An arginine on a helix of the target, a copper chaperone from Methylophilaceae, meets acidic side chains from both chains of the starting antibody Fv.

Target: MTTYKVEKISCMGCVNAITRVLQQGDATARVDADLTSKLIHVEASLSVEEVQQRLERAGYPAVLQA

Starting design: VH: QVQLVQSGAEVKKPGSSVKVSCKASGGTFSNHEVSWVRQAPGQGLEWMGWIFPSDGVTNYAQKFQGRVIITADESSNTAYMELNSLKSEDTAVYYCAKELLEETPRGRYYYNPGLDIWGQGTMVTVSS VL: DIVLTQTPLSLPVSLGDQASISCRSSQSLDSDGGFGFVHWYLQKPGQSPKLLIYKDSIRFSGVPDRFSGSGSGTDFTLKISRVEAEDLGVYFCSQDNYKGEYTFGAGTKLELK

Predicted structure:
Amino acid sequence: MTTYKVEKISCMGCVNAITRVLQQGDATARVDADLTSKLIHVEASLSVEEVQQRLERAGYPAVLQA
Amino acid sequence: QVQLVQSGAEVKKPGSSVKVSCKASGGTFSNHEVSWVRQAPGQGLEWMGWIFPSDGVTNYAQKFQGRVIITADESSNTAYMELNSLKSEDTAVYYCAKELLEETPRGRYYYNPGLDIWGQGTMVTVSS
Amino acid sequence: DIVLTQTPLSLPVSLGDQASISCRSSQSLDSDGGFGFVHWYLQKPGQSPKLLIYKDSIRFSGVPDRFSGSGSGTDFTLKISRVEAEDLGVYFCSQDNYKGEYTFGAGTKLELK
């Protein structure tokens, strides 16, 4: 499970969109989001680079967190 | 299991409006994406829009932009679809349907595409 | 805009036949366009649609294993290994984009010869 900061996440529609985008690369991908902190927790087989690339193309730039 | 129960059939005049309700029982709407889909007699399915009842955010199909208003009331576990400026071609069965949802251990939700639970449909007839 | 073309529009069968229904997307669903998955629904006469297959190939809970979905890119297929009477009705494919916007094919009516 890897955590990213996604500044543009503002609503549940954003969470659903992020989930769908990652599921195109890994159909088993799961996303748990906190709209207050703007953190997402990603369970996927995708690399960090693949996650970031997919989210950037969808308009949700993601910054890897510790 | 959640069930979606819709309001009864309606007969409307052209130019009027209709508001169809969709109530969840055996569960809650608040974290679900709820879509409205219609089906004209003898025809296929047409997506109209969705709402997230928890924050009230909507997305409407371009064809219905400006005529459709989708709302939700969390306290009554009910979503609504209002279609304005009705025309005869709006005669259809209107369905509500929800997206697949998996509850997380942290009390949030994993979302999956696909509409797993559908209401029974509401026939709206627009005639002069 | 994605257009889903289903073929055939009518599929007459005998019980026990294998059936195959095609759904072709006007754009590739594997591409970097944010377009989503194909889903399959069955609508029996007088009933609401019921989800059968989601995300191309995953059977929904309670759906018999005689139903299978496959495909990628522009070509998707629903197969029924042995048609039973309860399988008769209209089958719709659909797809979503990353914003949760759905489109549907025109449907395929599975009916007895």

All structures and binding outcomes here are computed, not measured. Binder residues are marked HC (heavy chain) or LC (light chain) and numbered sequentially along each chain. Unmarked residues, such as that arginine, R20, belong to the target. Each trial mutates the parent, the best design so far, which changes only when a variant improves on it.

## Trial 1

HC R108 forms salt bridges with D32 and D34, while HC Y110 lies along R30, V31 and D32 and hydrogen-bonds to E43. LC Y98 rests on A17 and V21, and LC G100 grazes R20. Gain, loss or no change from HC R108Y+Y110R with LC Y98G+G100A?

Result: A large predicted loss, with no reliable binding pose. Removing aromatic surface and salt bridges together may cost too much.

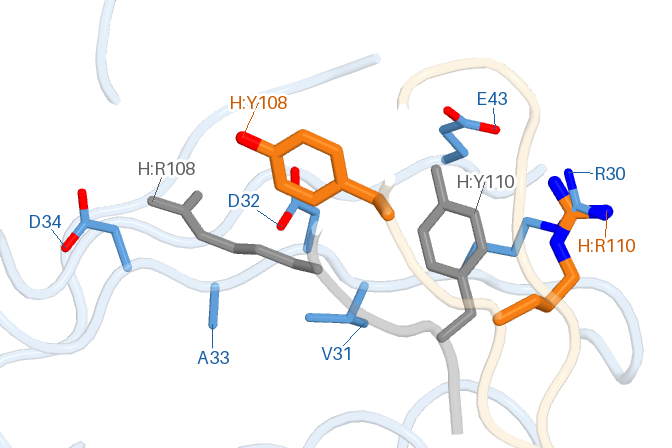
HC R108Y+Y110R overlaid on the parent's pose near R30, D32, D34 and E43, with old side chains gray, new ones orange and target residues blue. Dashes in these pictures mark polar contacts in a single prediction; some don't hold up in repeat predictions, and the text doesn't count them.

## Trial 2

HC F52 covers M12, G13 and N16. HC Y111 contacts M12, V15 and N16, and its backbone bonds to Q23. How does HC F52M+Y111R compare with the parent?

Result: It is predicted to fall far short, and cannot be placed with confidence. The surface around M12 may poorly accommodate a charge in place of a ring.

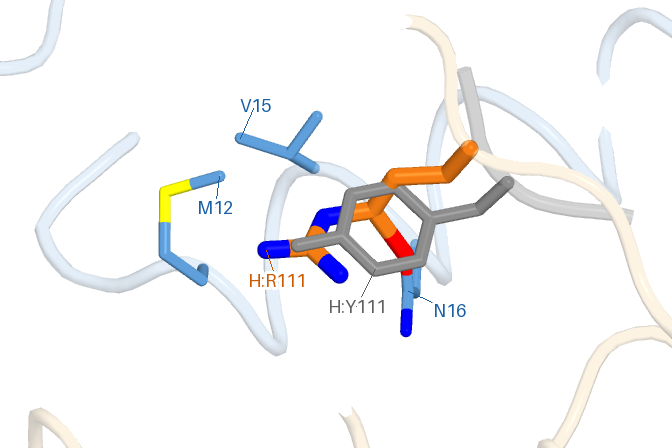
HC Y111R beside M12, V15 and N16.

## Trial 3

HC E33 hydrogen-bonds to N16, and LC Y98 sits on A17 and V21. LC F35 skims Q24, as LC G100 does R20. Verdict on HC E33F with LC F35I+Y98T+G100T?

Result: Strongly detrimental in the prediction, which settles on no pose. Phenylalanine cannot keep the bond to N16, one of several possible causes.

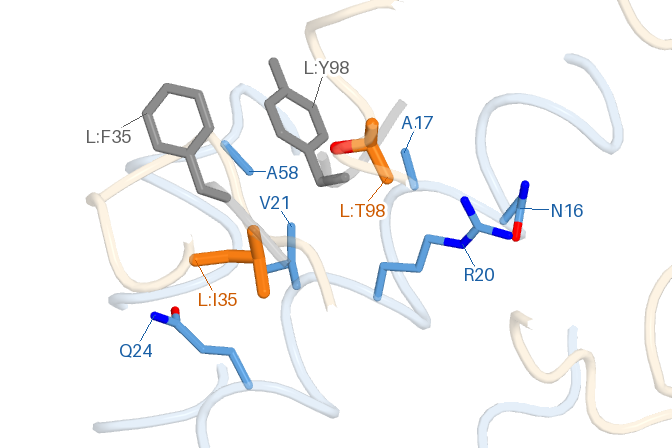
LC F35I+Y98T near A17, V21, Q24 and A58.

## Trial 4

HC E99 hydrogen-bonds to N16 and pairs with R20, while HC N112 hydrogen-bonds to Q23. In what direction, if any, does HC E99Q+N112L move binding?

Result: Predicted binding moves sharply downward, leaving no dependable pose. Glutamine gives up the charge and leucine the hydrogen bond, which this parent may be unable to spare.

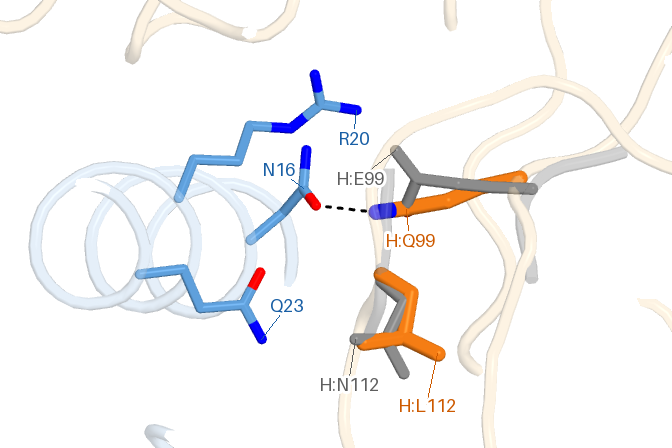
HC E99Q+N112L with N16, R20 and Q23.

## Trial 5

HC N112 bonds to Q23, LC G36 brushes Q24, and LC G33 has no lasting contact. Gain, loss or no change from HC N112L with LC G33D+G36S?

Result: A large computed loss, with the pose unresolved. Besides removing the bond to Q23, the mutations replace glycines that may let the LC loop bend.

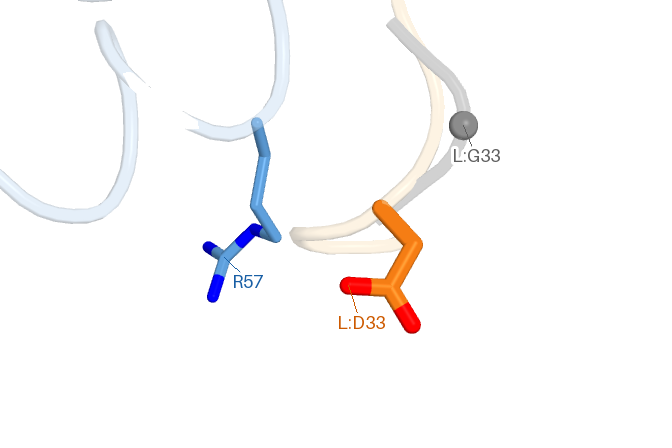
LC G33D near R57.

## Trial 6

HC R108 pairs with D32 and D34, LC F37 lies against Q23 and A27, and LC N97 just reaches R20. How does HC R108K with LC F37H+N97Q fare against the parent?

Result: It is expected to do far worse, and no convincing complex emerges. Lysine keeps the charge, so altered shape or the more polar histidine ring may be responsible.

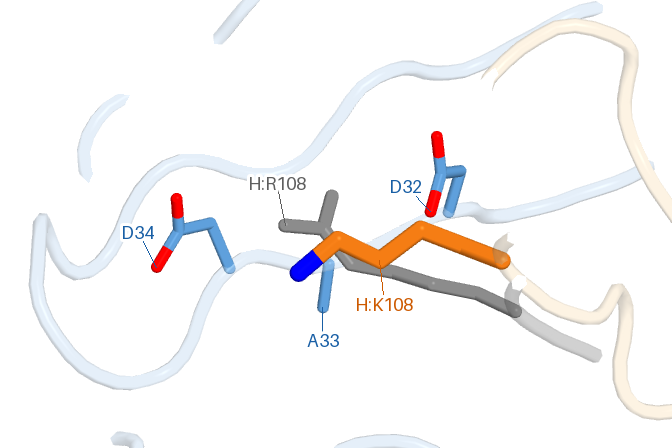
HC R108K beside D32, A33 and D34.

## Trial 7

HC V57 touches C11, HC E99 engages N16 and R20, and HC N112 bonds to Q23. Verdict on HC V57S+E99Q+N112L?

Result: Beneficial, as modelled, and this becomes the parent. HC S57 still touches C11, HC Q99 keeps the N16 bond without the salt bridge, and HC L112 only grazes Q23. LC F35 gains contact with R57.

Only HC V57S separates this variant from trial 4, so serine makes the difference in this background. Its contacts do not explain why.

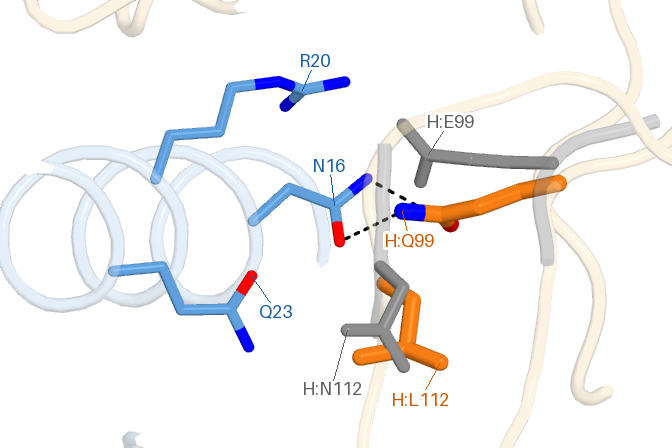
HC E99Q+N112L near N16, R20 and Q23.

## Trial 8

HC F52 spans M12, G13 and N16, and LC D96 forms a salt bridge with R20. Which way, if at all, does HC F52I with LC D96E move binding?

Result: Upward in the prediction, and both mutations carry forward. HC I52 contacts just M12, and LC E96 keeps the salt bridge. HC N31 now meets M12, HC E33 lies against N16, and HC Y111 reaches T19, although HC S57 leaves C11 and LC Y102 loses its bond to R20. A smaller hydrophobic residue and a longer acid may together seat the helix better.

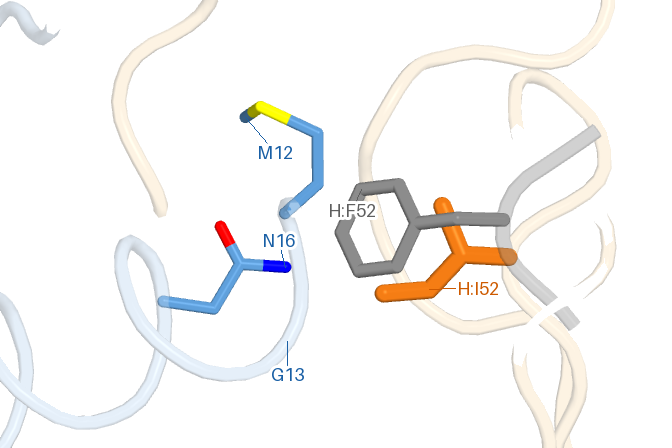
HC F52I with M12, G13 and N16.

## Trial 9

HC I52 touches M12. LC F35 nestles among V21, Q24, R57 and A58, LC F37 covers Q23 and Q24, and LC K99 skims R20. Gain, loss or no change from HC I52T with LC F35M+F37Y+K99T?

Result: A large predicted loss, and the pose shifts. HC T52 contacts M12 and G13, LC M35 moves to R20, and LC Y37 hardly reaches Q23. The bonds from HC E33 to N16 and HC D55 to M12 disappear. The LC phenylalanines may help hold the binder's orientation.

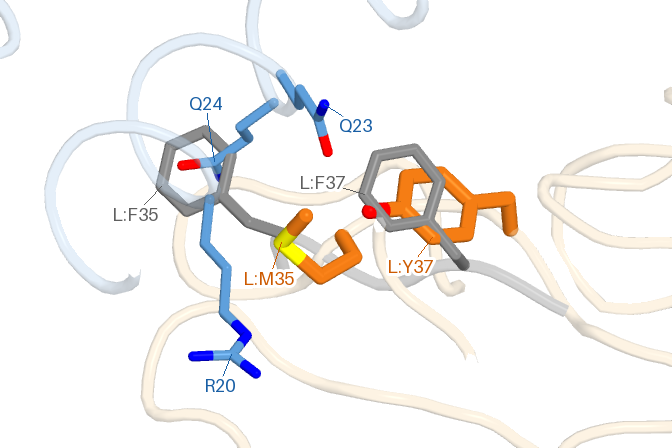
LC F35M+F37Y near R20, Q23 and Q24, with the parent overlaid on the new pose.

## Trial 10

HC I52 meets M12, and HC Y110 meets R30. LC Y98 contacts V21 and A58 and bonds to R20 through its backbone, while LC G34 has no stable partner. How does HC I52L+Y110F with LC G34V+Y98K compare with the parent?

Result: It is predicted to underperform badly, with no trustworthy pose. Lysine may be a poor substitute for a ring on the nonpolar V21 and A58.

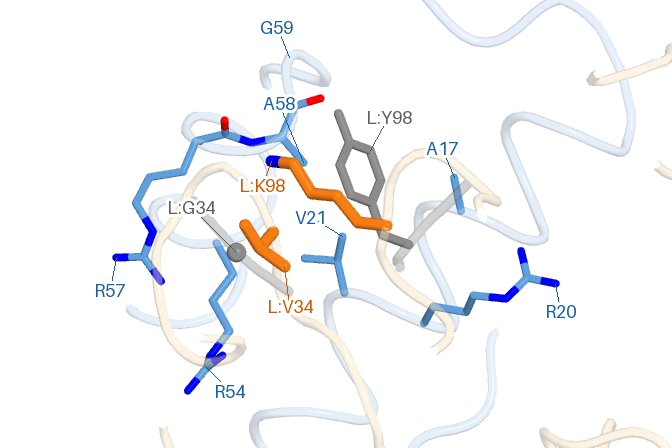
LC G34V+Y98K overlaid on the parent's pose near R20, V21, R57 and A58.

## Trial 11

HC Y111 lies against T19 and R20 and hydrogen-bonds to R20 and Q23. HC H32 grazes N16, while HC Q99 and LC N97 graze R20. Verdict on HC H32D+Q99E+Y111F with LC N97T?

Result: About neutral, as computed, so the parent stays. HC D32 and HC F111 make no lasting contact, but HC E99 pairs with R20, and HC L112 settles against T19 and R20. The gains and losses plausibly cancel.

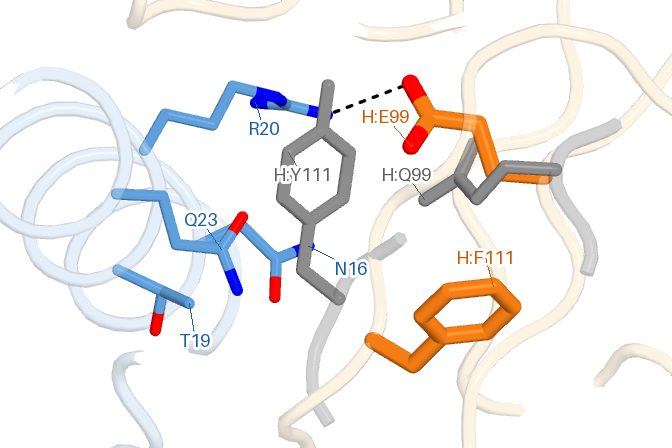
HC Q99E+Y111F with N16, T19, R20 and Q23.

## Trial 12

HC I52 rests on M12, HC R106 brushes M1 and D32, and the LC G36 backbone bonds to Q24. In what direction, if any, does HC I52K+R106N with LC G36L move binding?

Result: Steeply downward in the model, with no settled pose. A charge beside M12, or bulk where glycine approaches Q24, could be the cause.

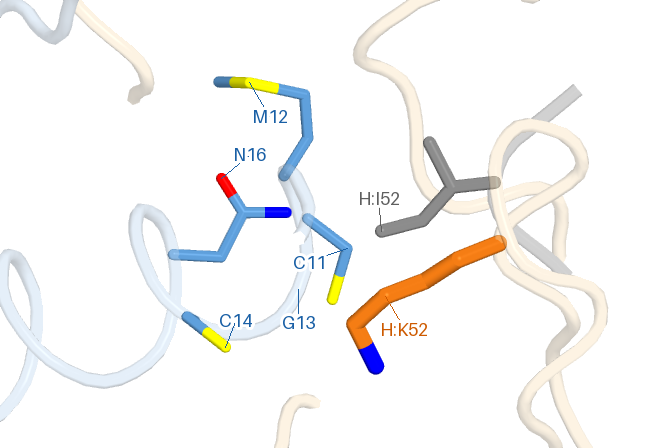
HC I52K near C11, M12, G13 and N16.

## Trial 13

HC R108 pairs with D32. LC G36 bonds to Q24, LC F37 covers Q23 and Q24, and LC G100 skims R20. Gain, loss or no change from HC R108Y with LC G36T+F37Y+G100Q?

Result: A large modelled loss, with placement uncertain. As trials 9 and 12 also suggest, the LC loop may have little spare room beside Q23 and Q24.

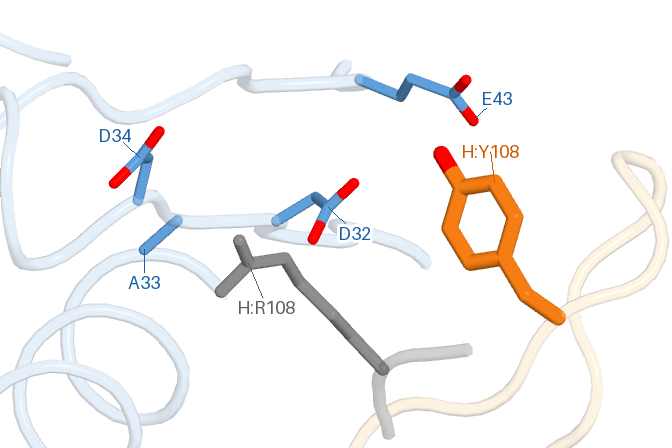
HC R108Y overlaid on the parent's pose near D32, D34 and E43.

## Trial 14

HC R108 forms a salt bridge with D32, and LC N97 lightly touches R20. Neither HC L112 nor LC S31 has a steady partner. How does HC R108P+L112N with LC S31D+N97T fare against the parent?

Result: It is predicted to outperform the parent and replaces it. HC N112 regains the Q23 bond, and HC P108 only brushes R30, while the mutated LC positions add no contacts. HC T104 now bonds to R30, and HC R106 pairs with E43 despite nearing the positive R30. HC Y110 leaves R30, and HC Y111 lets go of T19 and Q23. Proline may reshape the loop favorably, though its effect is not isolated.

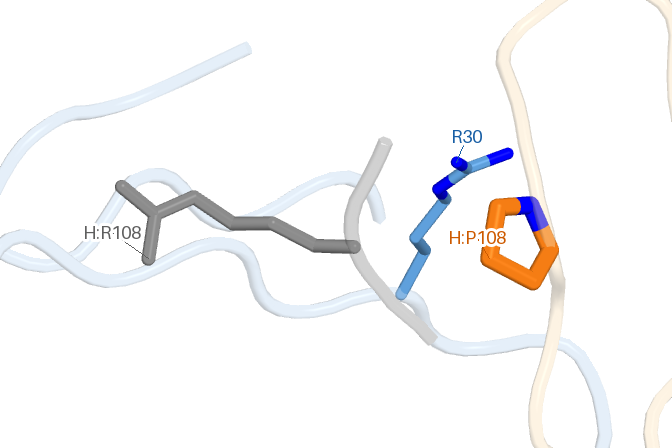
HC R108P beside R30, with the previous parent overlaid on the new pose.

## Trial 15

HC E33 now engages both N16 and R20, and LC F35 sits among V21, Q24, R54, R57 and A58. LC G100 grazes R20, and LC G34 has no regular contact. Verdict on HC E33S with LC G34H+F35T+G100A?

Result: Highly detrimental by prediction, with no credible pose. Serine lacks the charge for R20, and threonine is probably too small to replace the ring.

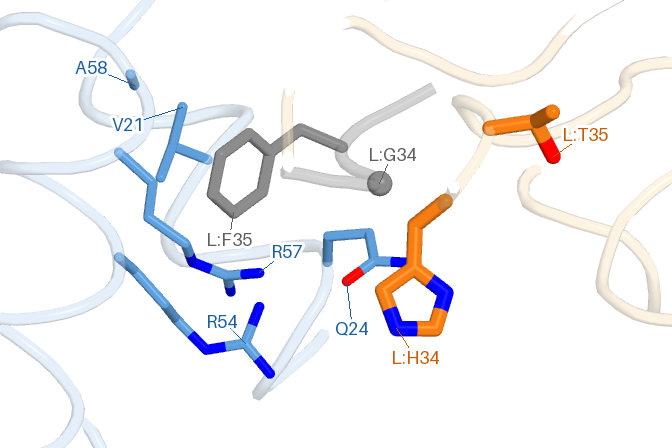
LC G34H+F35T overlaid on the parent's pose near V21, Q24, R54, R57 and A58.

## Trial 16

HC I52 contacts M12, HC N112 bonds to Q23, and LC G33 has no consistent partner. Which way, if at all, does HC I52F+N112L with LC G33D move binding?

Result: Computed binding moves far downward. HC F52 keeps M12, HC L112 turns to N16 and T19, and LC D33 finds no partner. HC N31 loses M12 and N16, and HC T104 loses R30. The new packing apparently fails to repay the lost hydrogen bonds.

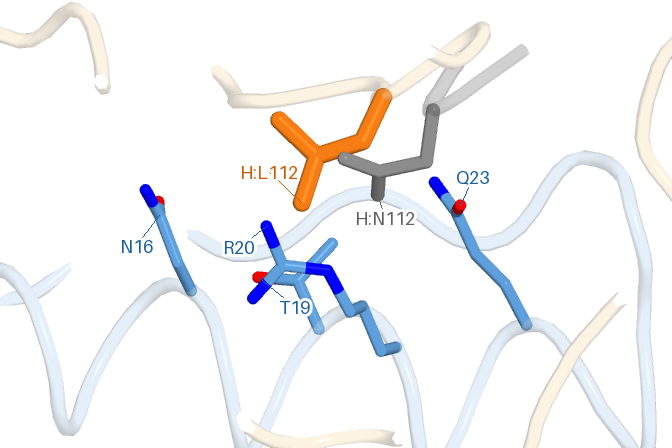
HC N112L with N16, T19, R20 and Q23.

## Trial 17

HC E33 holds N16 and R20, while HC Y109 lies on R30 and bonds to the T28 backbone. LC D32 skims R57, and LC G33 has no lasting contact. Gain, loss or no change from HC E33H+Y109F with LC D32H+G33Y?

Result: A large predicted loss, without a clear pose. Removing the acid facing R20 and the hydroxyl that likely reaches T28 could both contribute.

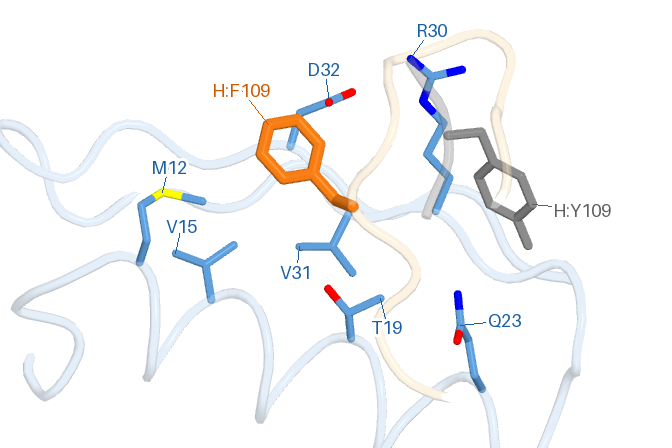
HC Y109F overlaid on the parent's pose near T19, Q23 and R30.

## Trial 18

HC H32 brushes N16 and R20, HC I52 meets M12, and LC E96 pairs with R20. HC P105 has no stable contact. How does HC H32D+I52F+P105A with LC E96D compare with the parent?

Result: It is expected to do much worse. HC F52 again spans M12, G13 and N16, LC D96 keeps the salt bridge, and HC S57 regains C11. However, the bonds from HC N31 to N16 and HC Y109 to T28 vanish. These mutations include the reversal of trial 8, suggesting that helix seating matters more than broader contact around M12.

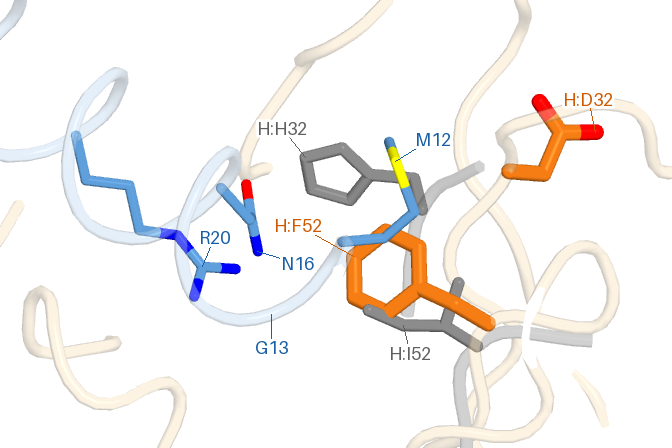
HC H32D+I52F with M12, G13, N16 and R20.

## What this target wants

The best design comes from trial 14 and is predicted to bind far better than the start. It carries HC F52I+V57S+E99Q+R108P and LC S31D+D96E+N97T.

Final design: VH: QVQLVQSGAEVKKPGSSVKVSCKASGGTFSNHEVSWVRQAPGQGLEWMGWIIPSDGSTNYAQKFQGRVIITADESSNTAYMELNSLKSEDTAVYYCAKQLLEETPRGPYYYNPGLDIWGQGTMVTVSS VL: DIVLTQTPLSLPVSLGDQASISCRSSQSLDDDGGFGFVHWYLQKPGQSPKLLIYKDSIRFSGVPDRFSGSGSGTDFTLKISRVEAEDLGVYFCSQETYKGEYTFGAGTKLELK

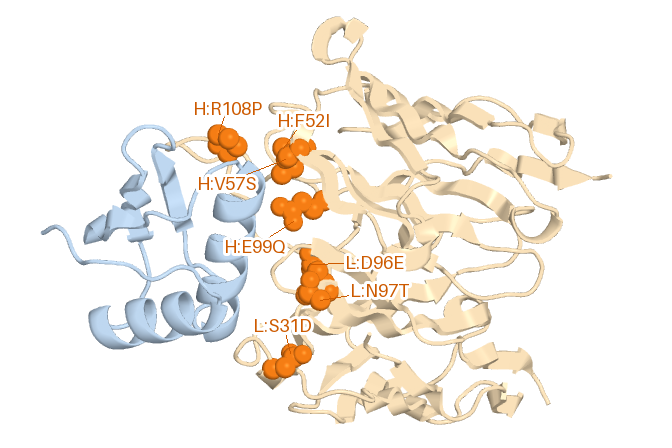
The whole final complex, with the target pale blue, the binder pale orange and side chains that differ from the start as orange spheres.

Along the helix bearing R20, the predictions favor isoleucine at HC 52 against M12, and glutamates at HC 33 and LC 96 around the arginine. HC N31 and HC D55 add hydrogen bonds to N16 and the M12 backbone, respectively. A further acid at HC 99 appears optional, and serine at HC 57 helps in the background where it is isolated.

On the patch around V21, Q24 and A58, they favor the rings of LC F35, LC F37 and LC Y98. Q23 suits polar partners such as HC N112 and LC K55. Toward the strands, HC T104, HC R106 and HC Y109 supply polar contacts with R30, E43 and T28, and the salt bridge from HC 108 is dispensable.

The predictions discourage replacing the LC rings or HC E33, adding bulk at the LC loop glycines, and placing positive charge beside M12. These cautions are inferences, since each rests on mutations made in combination.